# Interface edits in an antibody Fv designed against RelE

The target was the addiction module toxin RelE from Rhodoplanes.

Target sequence: MTRRVVVRPQARLELAAASDWYDEHAPGVGDDLLRAFETTIARLQRNPFRFQVVHRNLRRAGLGKFPYGLFYTVSETDIIIVACIHASRDPKFWKSRV

Starting Fv, with heavy (HC) and light (LC) chains each numbered sequentially: VH: EVQLQESGPSLVKPSQTLSLTCSVTGDSNTNYIDSWIRKFPGNKLEYMGYIKDGGDTSYHPSLKSRISITRDTSKNQYYLQLNSVTTEDTATYYCARQNTRYWGQGTSVTVSS VL: DIVLTQSPATLSVTPGDSVSLSCRASQSVVMSLHWYQQKSHESPRLLIKYMFVLRSGIPSRFSGSGSGTDFTLSINSVETEDFGMYFCQQSYELPYTFGGGTKLEIK

Co-folded model of the target and the binder:
């Protein structure tokens, strides 16, 4: 049984902003980031518990070569993406999502 | 402001080769996926194929035996060649760049005797 | 080939209504589902890429959602400039394919 992926509104905005930033600096690279996100989602659907908990129920996956963390929680039916944040940012920005 | 413009014949006879040009202006990047898409009467869209940076191509299987997409980077143009056309190839042809991020205005092609 | 089935074929609404347009894939495309708008005598315009990522410059009344095979384009409070054709397209596997379209028209 494959869990459904739910991307919270703030995580959607963060992903779009990251994609736009890369496209502004190198056209087409923003789409590479979104493909890395898709690949990561597929991996999480196959094994949602692969990555260790980093805070409470929150787990962190990488986005391929991009220096972003994809922060998620797992329920019985869903994988919930709560944040997509650059690795250099203060942990408070993603810890507050849970 | 990336702009794409298709050019070529509006009427082609059956069994002939359809040749179209896409001219691109307003961009400064060379890392492109350049595509051709067509829209049939009745609003059906078909992704015909693409050419990527480095020259690798991919074509719709139903067209593979008679389609060719090529590019001239010095002119910032790319081309569609469709051999042995029939009336079923009547459509509006669009060029698109960066995996359909930018579209041309479209050019109507009728295949008729 | 992955078949995308859009429904309804035509959706008649009054400006100010909120609407949802459906796209169903014959097999999972994960998130590689994109939405285009095409108005009369215009080329298609990309609205949303990868299921939910709104292209820069597209009004926030447009949003996308879905899961692997079932996708929805939502328009909150339809405006008069929104009427036209809407197409979904998958880029998960070759050949890339389009849905048959939904016509959004004034009631």
């Amino acid at each position: 049984m494959t869990r459904r992926v739910v991307v919270r509104p703030q995580a959607r905005l963060e992903l779009a902003a990251a994609s736009d930033w890369y496209d502004e600096h190198a056209p087409g690279v923003g789409d590479d980031l979104l493909r890395a996100f898709e690949t990561t989602i597929a991996r999480l659907q196959r094994n949602p518990f692969r990555f260790q908990v980093v805070h409470r129920n929150l787990r962190r996956a990488g986005l391929g070569k991009f220096p972003y963390g994809l922060f998620y929680t797992v329920s019985e039916t869903d994988i919930i993406i709560v944040a997509c944040i650059h690795a250099s940012r203060d942990p408070k920005f993603w810890k507050s999502r849970v | 402001e990336v702009q794409l413009q298709e050019s070529g014949p509006s009427l082609v006879k059956p069994s002939q080769t359809l040749s179209l040009t896409c001219s691109v202006t307003g961009d400064s990047n060379t890392n492109y996926i350049d595509s051709w898409i067509r829209k049939f009467p009745g609003n059906k869209l078909e992704y015909m194929g693409y050419i990527k940076d480095g020259g690798d191509t991919s074509y719709h299987p139903s067209l593979k035996s008679r389609i060719s997409i090529t590019r001239d980077t010095s002119k910032n143009q790319y081309y569609l060649q469709l051999n042995s056309v029939t009336t079923e190839d009547t459509a509006t042809y669009y060029c698109a760049r960066q995996n359909t991020r930018y579209w041309g205005q479209g050019t109507s092609v009728t295949v008729s005797s | 080939d992955i078949v995308l089935t859009q429904s309804p074929a035509t959706l008649s609404v009054t400006p100010g209504d909120s609407v949802s347009l459906s796209c169903r894939a014959s097999q999972s495309v994960v998130m590689s589902l994109h939405w285009y708008q095409q108005k009369s005598h215009e080329s298609p315009r990309l609205l949303i890429k990868y299921m939910f990522v709104l292209r820069s410059g597209i009004p926030s009344r447009f949003s996308g959602s879905g899961s692997g095979t079932d996708f929805t384009l939502s328009i909150n409070s339809v405006e008069t400039e929104d009427f036209g054709m809407y197409f979904c397209q998958q880029s998960y596997e070759l050949p890339y394919t389009f849905g048959g379209g939904t016509k959004l028209e004034i009631k």

All structures and effects on binding were computed, and none was tested experimentally.

## 1. LC positions 32 and 52

I would call glutamate in place of LC Ser32, with glutamine in place of LC Phe52, a heavy loser for predicted binding. The variant had no reliable pose. In the parent, the starting Fv, Ser32 in CDR-L1 hydrogen-bonded to target Glu38, while Phe52 in CDR-L2 lay against target Val7, Arg12, Leu15 and Phe37. Setting like charges together and removing a ring from a largely nonpolar patch were both plausible causes.

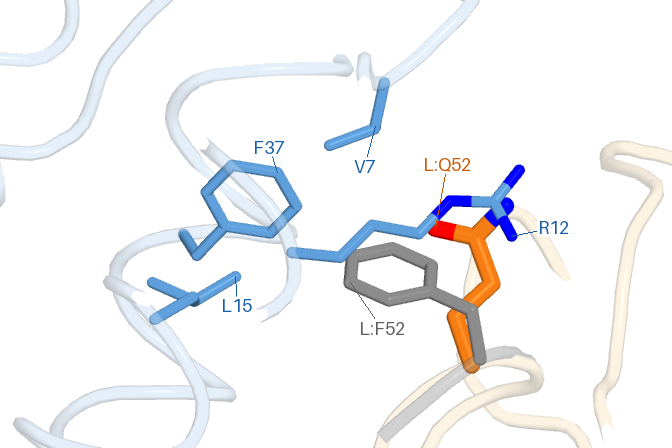
Glutamine in place of LC Phe52, laid onto the parent's pose near target Val7, Arg12, Leu15 and Phe37, with the old side chain gray, the new one orange and target residues blue. Each close-up shows one of several predicted models, with close polar atoms joined by dashes; the description keeps to bonds found in a majority of the models.

## 2. LC positions 49 and 53

Histidine in place of LC Lys49 and phenylalanine in place of LC Val53, compared with the parent, produced looser predicted binding. No dependable pose emerged. The framework lysine had formed salt bridges with target Asp23 and Asp31, and Val53 had rested on target Ala16 and Leu34. The shorter, mostly uncharged histidine was unlikely to sustain those bridges, and phenylalanine may have been too bulky. Both edits were discarded.

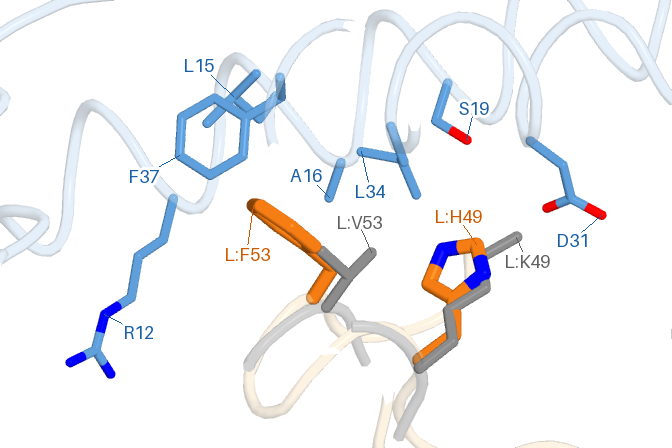
Histidine in place of LC Lys49 and phenylalanine in place of LC Val53, with target Ala16, Asp31 and Leu34.

## 3. LC positions 32 and 49

For arginine in place of LC Ser32 and leucine in place of LC Lys49, the predicted outcome was little change in affinity. Arg32 exchanged the serine's hydrogen bonds to target Glu38 for packing and a salt bridge. Leu49 stayed against target Leu34 but gave up the aspartate bridges. Elsewhere, HC Gln98 settled on target Pro27, and LC Met31 left target Ile41. Gains and losses may have cancelled, and the parent was retained.

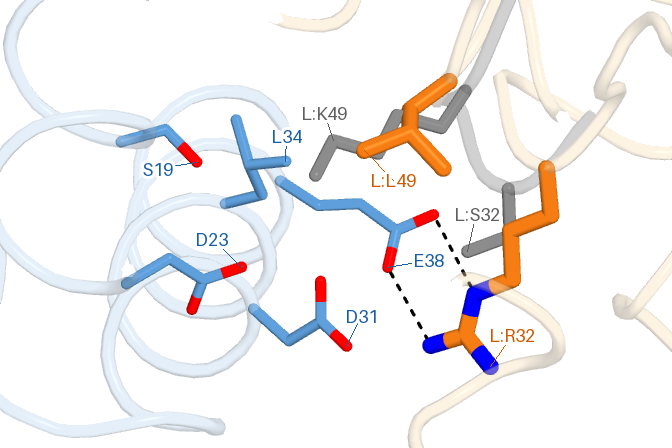
Arginine in place of LC Ser32 and leucine in place of LC Lys49, with target Asp23, Asp31, Leu34 and Glu38.

## 4. HC position 98 and LC positions 50 and 52

Serine in place of HC Gln98, aspartate in place of LC Tyr50 and lysine in place of LC Phe52 made a losing combination, by a wide predicted margin. The complex could not be modelled with confidence. Gln98 in CDR-H3 had only grazed the target loop at Pro27 and Gly28, whereas Tyr50 had covered target Leu34 and Arg35. Exchanging both CDR-L2 rings for charges probably mattered most, particularly with lysine near target Arg12.

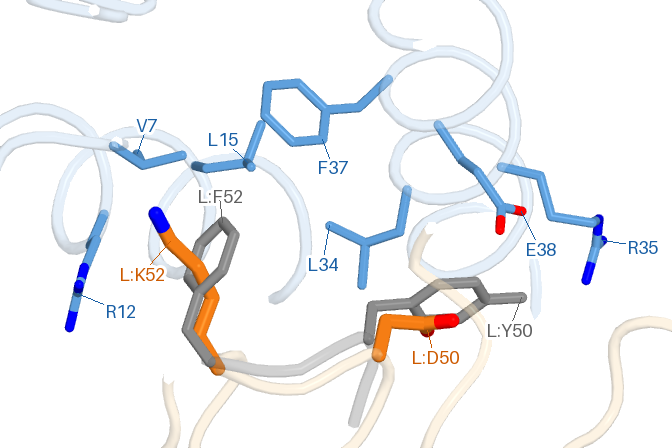
Aspartate in place of LC Tyr50 and lysine in place of LC Phe52, laid onto the parent's pose near target Arg12, Leu15, Leu34, Arg35 and Phe37.

## 5. HC position 98 and LC position 56

Relative to the parent, methionine in place of HC Gln98 and asparagine in place of LC Ser56 produced much looser predicted binding. The pose became uncertain. Gln98 had only brushed target Pro27 and Gly28, as Ser56 in CDR-L2 had target Asp20, so the contacts did not explain a loss this large.

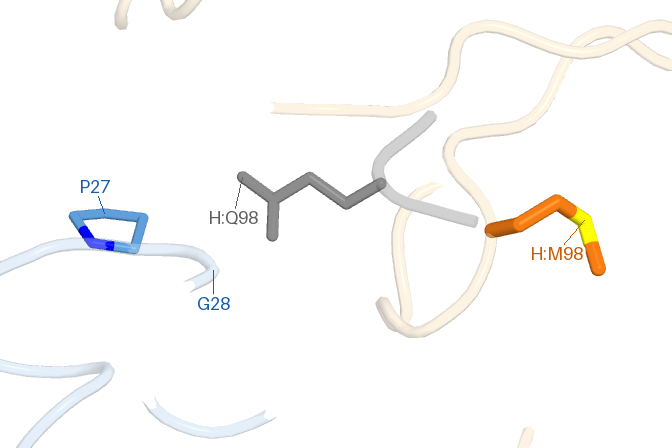
Methionine in place of HC Gln98, laid onto the parent's pose beside target Pro27 and Gly28.

## 6. HC position 57 and LC position 30

With isoleucine in place of HC Thr57 and methionine in place of LC Val30, the predicted outcome was a gain of affinity. Valine had packed against target Glu38, and the longer methionine also reached Ala42, a helical turn further on. HC Gln98 and Arg101 gained packing on target Pro27 and Asp23, respectively. Neither residue at position 57, in CDR-H2, held a steady contact, which made Met30 the likelier, though unproven, contributor. This variant became the parent.

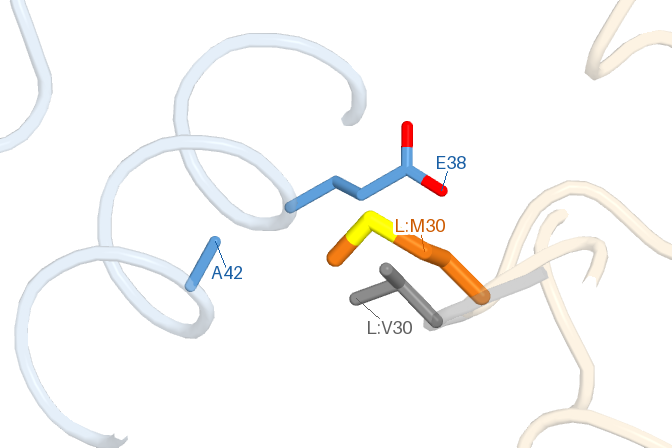
Methionine in place of LC Val30, with target Glu38 and Ala42.

## 7. LC positions 32 and 53

I would judge asparagine in place of LC Ser32, with methionine in place of LC Val53, a severe loser for predicted binding. The models yielded no trustworthy arrangement. Asparagine may have failed to reproduce the serine's hydrogen bonds to target Glu38. Methionine, like phenylalanine earlier, may have crowded the space that valine occupied against target Ala16 and Leu34.

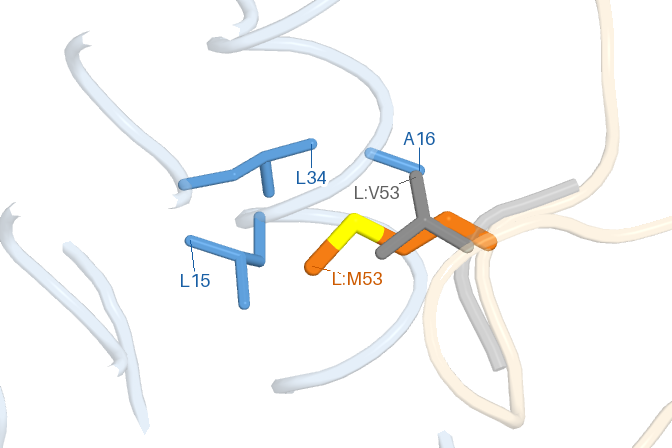
Methionine in place of LC Val53, with target Leu15, Ala16 and Leu34.

## 8. HC position 101 and LC position 52

Tyrosine in place of both HC Arg101 and LC Phe52 produced looser predicted binding than the parent. Tyr101 in CDR-H3 lost the salt bridge and packing with target Asp23 and merely skimmed target Asp20. Tyr52 hydrogen-bonded to the backbone of target Val5 and kept Val7 and Arg12, but no longer covered Leu15 or Phe37. HC Gln98 traded target Pro27 for a hydrogen bond to Asp23. The new hydrogen bonds apparently could not repay the lost charge pairing and nonpolar burial.

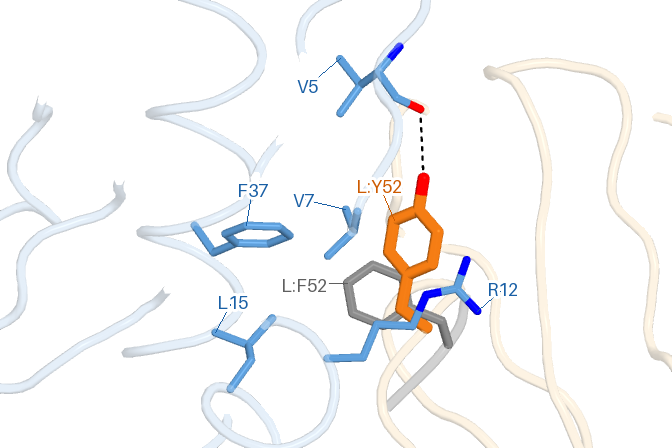
Tyrosine in place of LC Phe52, with target Val5, Val7, Arg12, Leu15 and Phe37.

## 9. HC positions 29 and 98

For serine in place of HC Asn29 and tyrosine in place of HC Gln98, predicted affinity was essentially unchanged. Ser29 in CDR-H1 met target Pro27, where the parent's asparagine had no steady contact, and Tyr98 leaned on that proline as glutamine had. Aromatic rings often stack well on proline, but no net benefit appeared, and neither edit was carried forward.

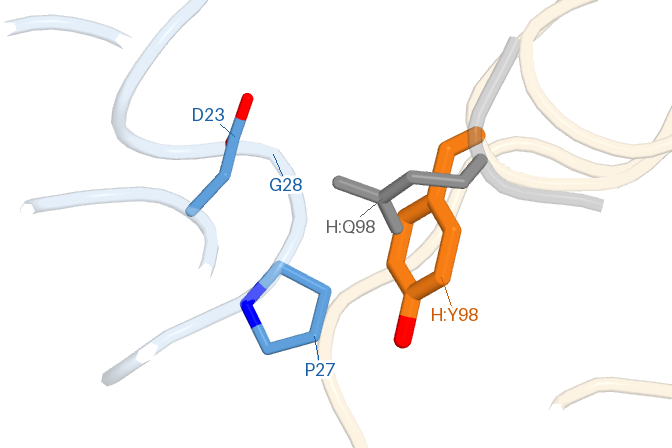
Tyrosine in place of HC Gln98, with target Asp23, Pro27 and Gly28.

## 10. HC positions 31 and 98 and LC position 92

I would call arginine in place of HC Asn31, tyrosine in place of HC Gln98 and arginine in place of LC Tyr92 a winning set for predicted binding. Neither Asn31 in CDR-H1 nor Tyr92 in CDR-L3 had steadily engaged the target. Arg31 now formed a salt bridge with target Asp32, and Arg92 with target Glu38, while Tyr98 preserved the Pro27 contact. Long, positive side chains appeared to suit this acidic helix. All three edits entered the new parent.

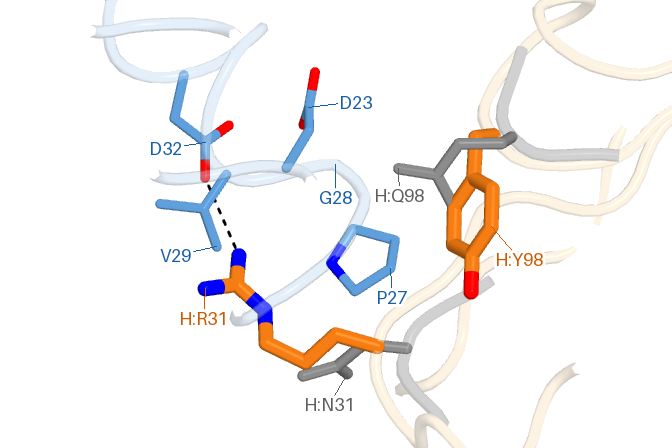
Arginine in place of HC Asn31 and tyrosine in place of HC Gln98, with target Pro27, Gly28 and Asp32.

## 11. HC position 31 and LC position 92

Asparagine in place of HC Arg31 and proline in place of LC Arg92, set against the parent, produced looser predicted binding. The bridges to target Asp32 and Glu38 disappeared, leaving Asn31 faintly touching target Pro27 and Pro92 without a lasting partner. Because Tyr98 remained, this supported a role for the arginines, although it did not separate them, and proline may also have distorted CDR-L3.

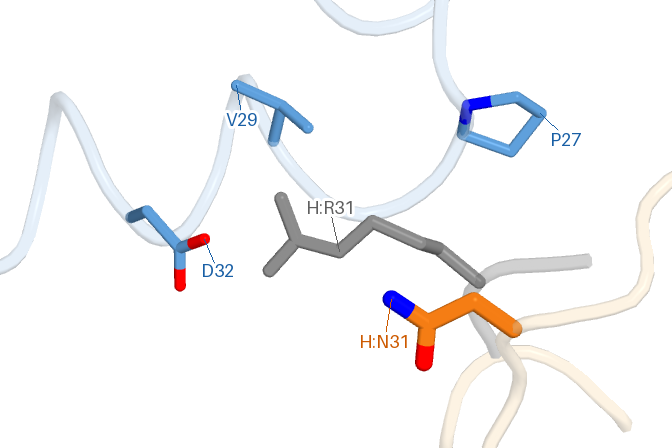
Asparagine in place of HC Arg31, with target Pro27, Val29 and Asp32.

## 12. HC position 29 and LC positions 30 and 31

With serine in place of HC Asn29, asparagine in place of LC Met30 and leucine in place of LC Met31, a loss of affinity was predicted. Ser29 loosened the contact that Asn29 made with target Pro27 in this parent. The shorter, polar Asn30 only grazed target Glu38, Ala42 and Gln45. Leu31 still packed against target Phe37, Glu38 and Ile41 but lost the backbone hydrogen bond to Glu38, and the LC Arg92 bridge also vanished. Together, these changes suggested a poorer fit along the helix.

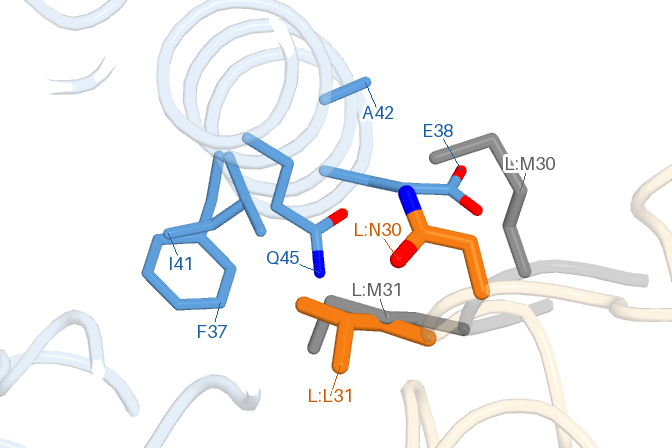
Asparagine in place of LC Met30 and leucine in place of LC Met31, with target Phe37, Glu38, Ile41, Ala42 and Gln45.

## 13. LC positions 32 and 56

Threonine in place of LC Ser32, with leucine in place of LC Ser56, was a substantial loser for predicted binding. Yet Thr32 kept the hydrogen bonds to target Glu38, and Leu56 brushed target Asp20 as serine had. LC Met30 slipped off target Ala42, but the contacts otherwise left the size of the loss unexplained.

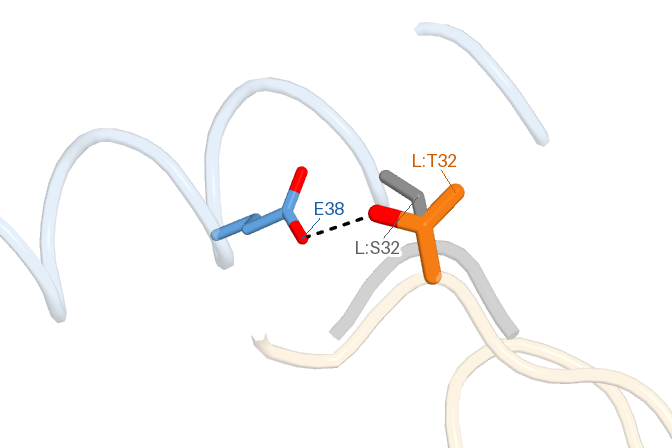
Threonine in place of LC Ser32, with target Glu38.

## 14. LC positions 31, 50 and 56

Serine in place of LC Met31, leucine in place of LC Tyr50 and glutamate in place of LC Ser56 produced far looser predicted binding than the parent. No convincing pose was found. The smaller side chains probably gave up Met31's packing on target Phe37, Glu38 and Ile41 and some of Tyr50's on Leu34 and Arg35. Glu56 may also have been repelled by target Asp20.

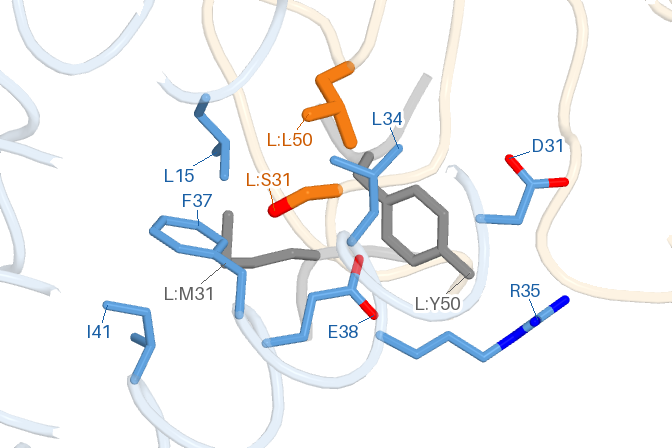
Serine in place of LC Met31 and leucine in place of LC Tyr50, with target Leu34, Arg35, Phe37, Glu38 and Ile41.

## 15. HC positions 29 and 100

For glycine in place of both HC Asn29 and HC Thr100, the predicted outcome was a gain of affinity. Gly29 touched target Pro27 more lightly than asparagine had, and position 100 in CDR-H3 had no steady contact before or after. The edited residues' contacts thus offered no explanation, although glycine's backbone freedom may have let the loops settle. Both edits were kept.

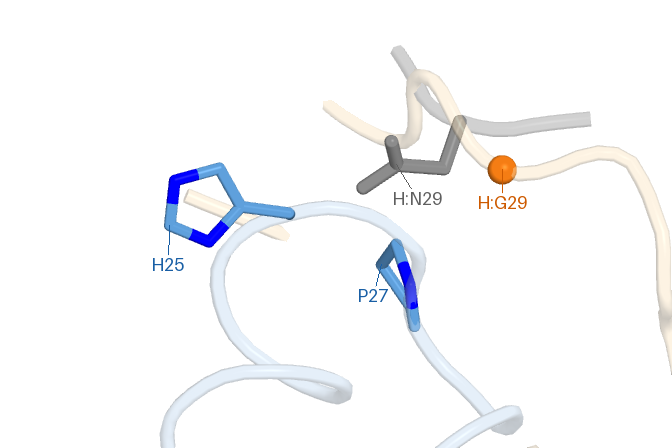
Glycine in place of HC Asn29, with target His25 and Pro27.

## The resulting design

The variant from step 15 was the best overall, with a confidently modelled interface and far better predicted binding than the starting Fv. It carried HC Gly29, Arg31, Ile57, Tyr98 and Gly100, and LC Met30 and Arg92.

Final sequence: VH: EVQLQESGPSLVKPSQTLSLTCSVTGDSGTRYIDSWIRKFPGNKLEYMGYIKDGGDISYHPSLKSRISITRDTSKNQYYLQLNSVTTEDTATYYCARYNGRYWGQGTSVTVSS VL: DIVLTQSPATLSVTPGDSVSLSCRASQSVMMSLHWYQQKSHESPRLLIKYMFVLRSGIPSRFSGSGSGTDFTLSINSVETEDFGMYFCQQSRELPYTFGGGTKLEIK

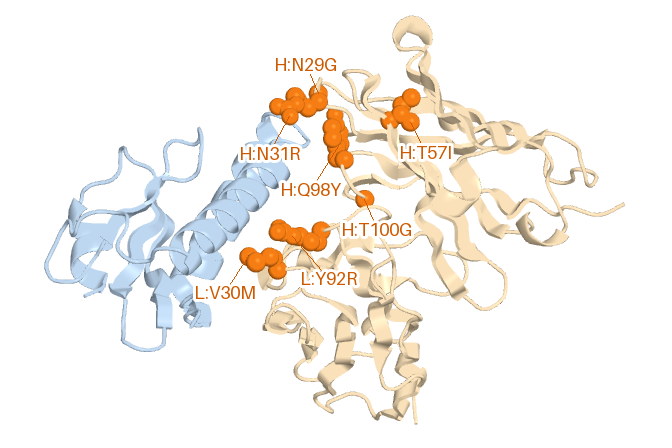
The final complex, with the target pale blue, the binder pale orange and side chains that differ from the start as orange spheres.

## What the predictions favored

The predictions favored a nonpolar light-chain core on the target's helices. LC Phe52 covered target Val7, Arg12, Leu15 and Phe37, compact LC Val53 fitted Ala16 and Leu34, and aromatic LC Tyr50 lay on Leu34 and Arg35. Long, flexible methionines at LC 30 and 31 spanned target Phe37, Glu38, Ile41 and Ala42.

Around this core, they favored positive side chains facing target acids: HC Arg31 at Asp32, HC Arg101 at Asp23, LC Lys49 at Asp23 and Asp31, and LC Arg92 at Glu38. LC Ser32 hydrogen-bonded to target Glu38, and only arginine replaced it without a predicted loss, in a variant that also tolerated LC Leu49. HC Tyr98 covered the target's Pro27–Gly28 loop, and the glycines at HC 29 and 100 helped as a pair.

The predictions disfavored more polar residues at LC 52, larger ones at LC 53, loss of the LC 50 ring, shorter side chains at LC 30 and 31, replacement of LC Ser56, and removal of the bridging arginines. Since every step combined edits, these remained inferences about individual positions.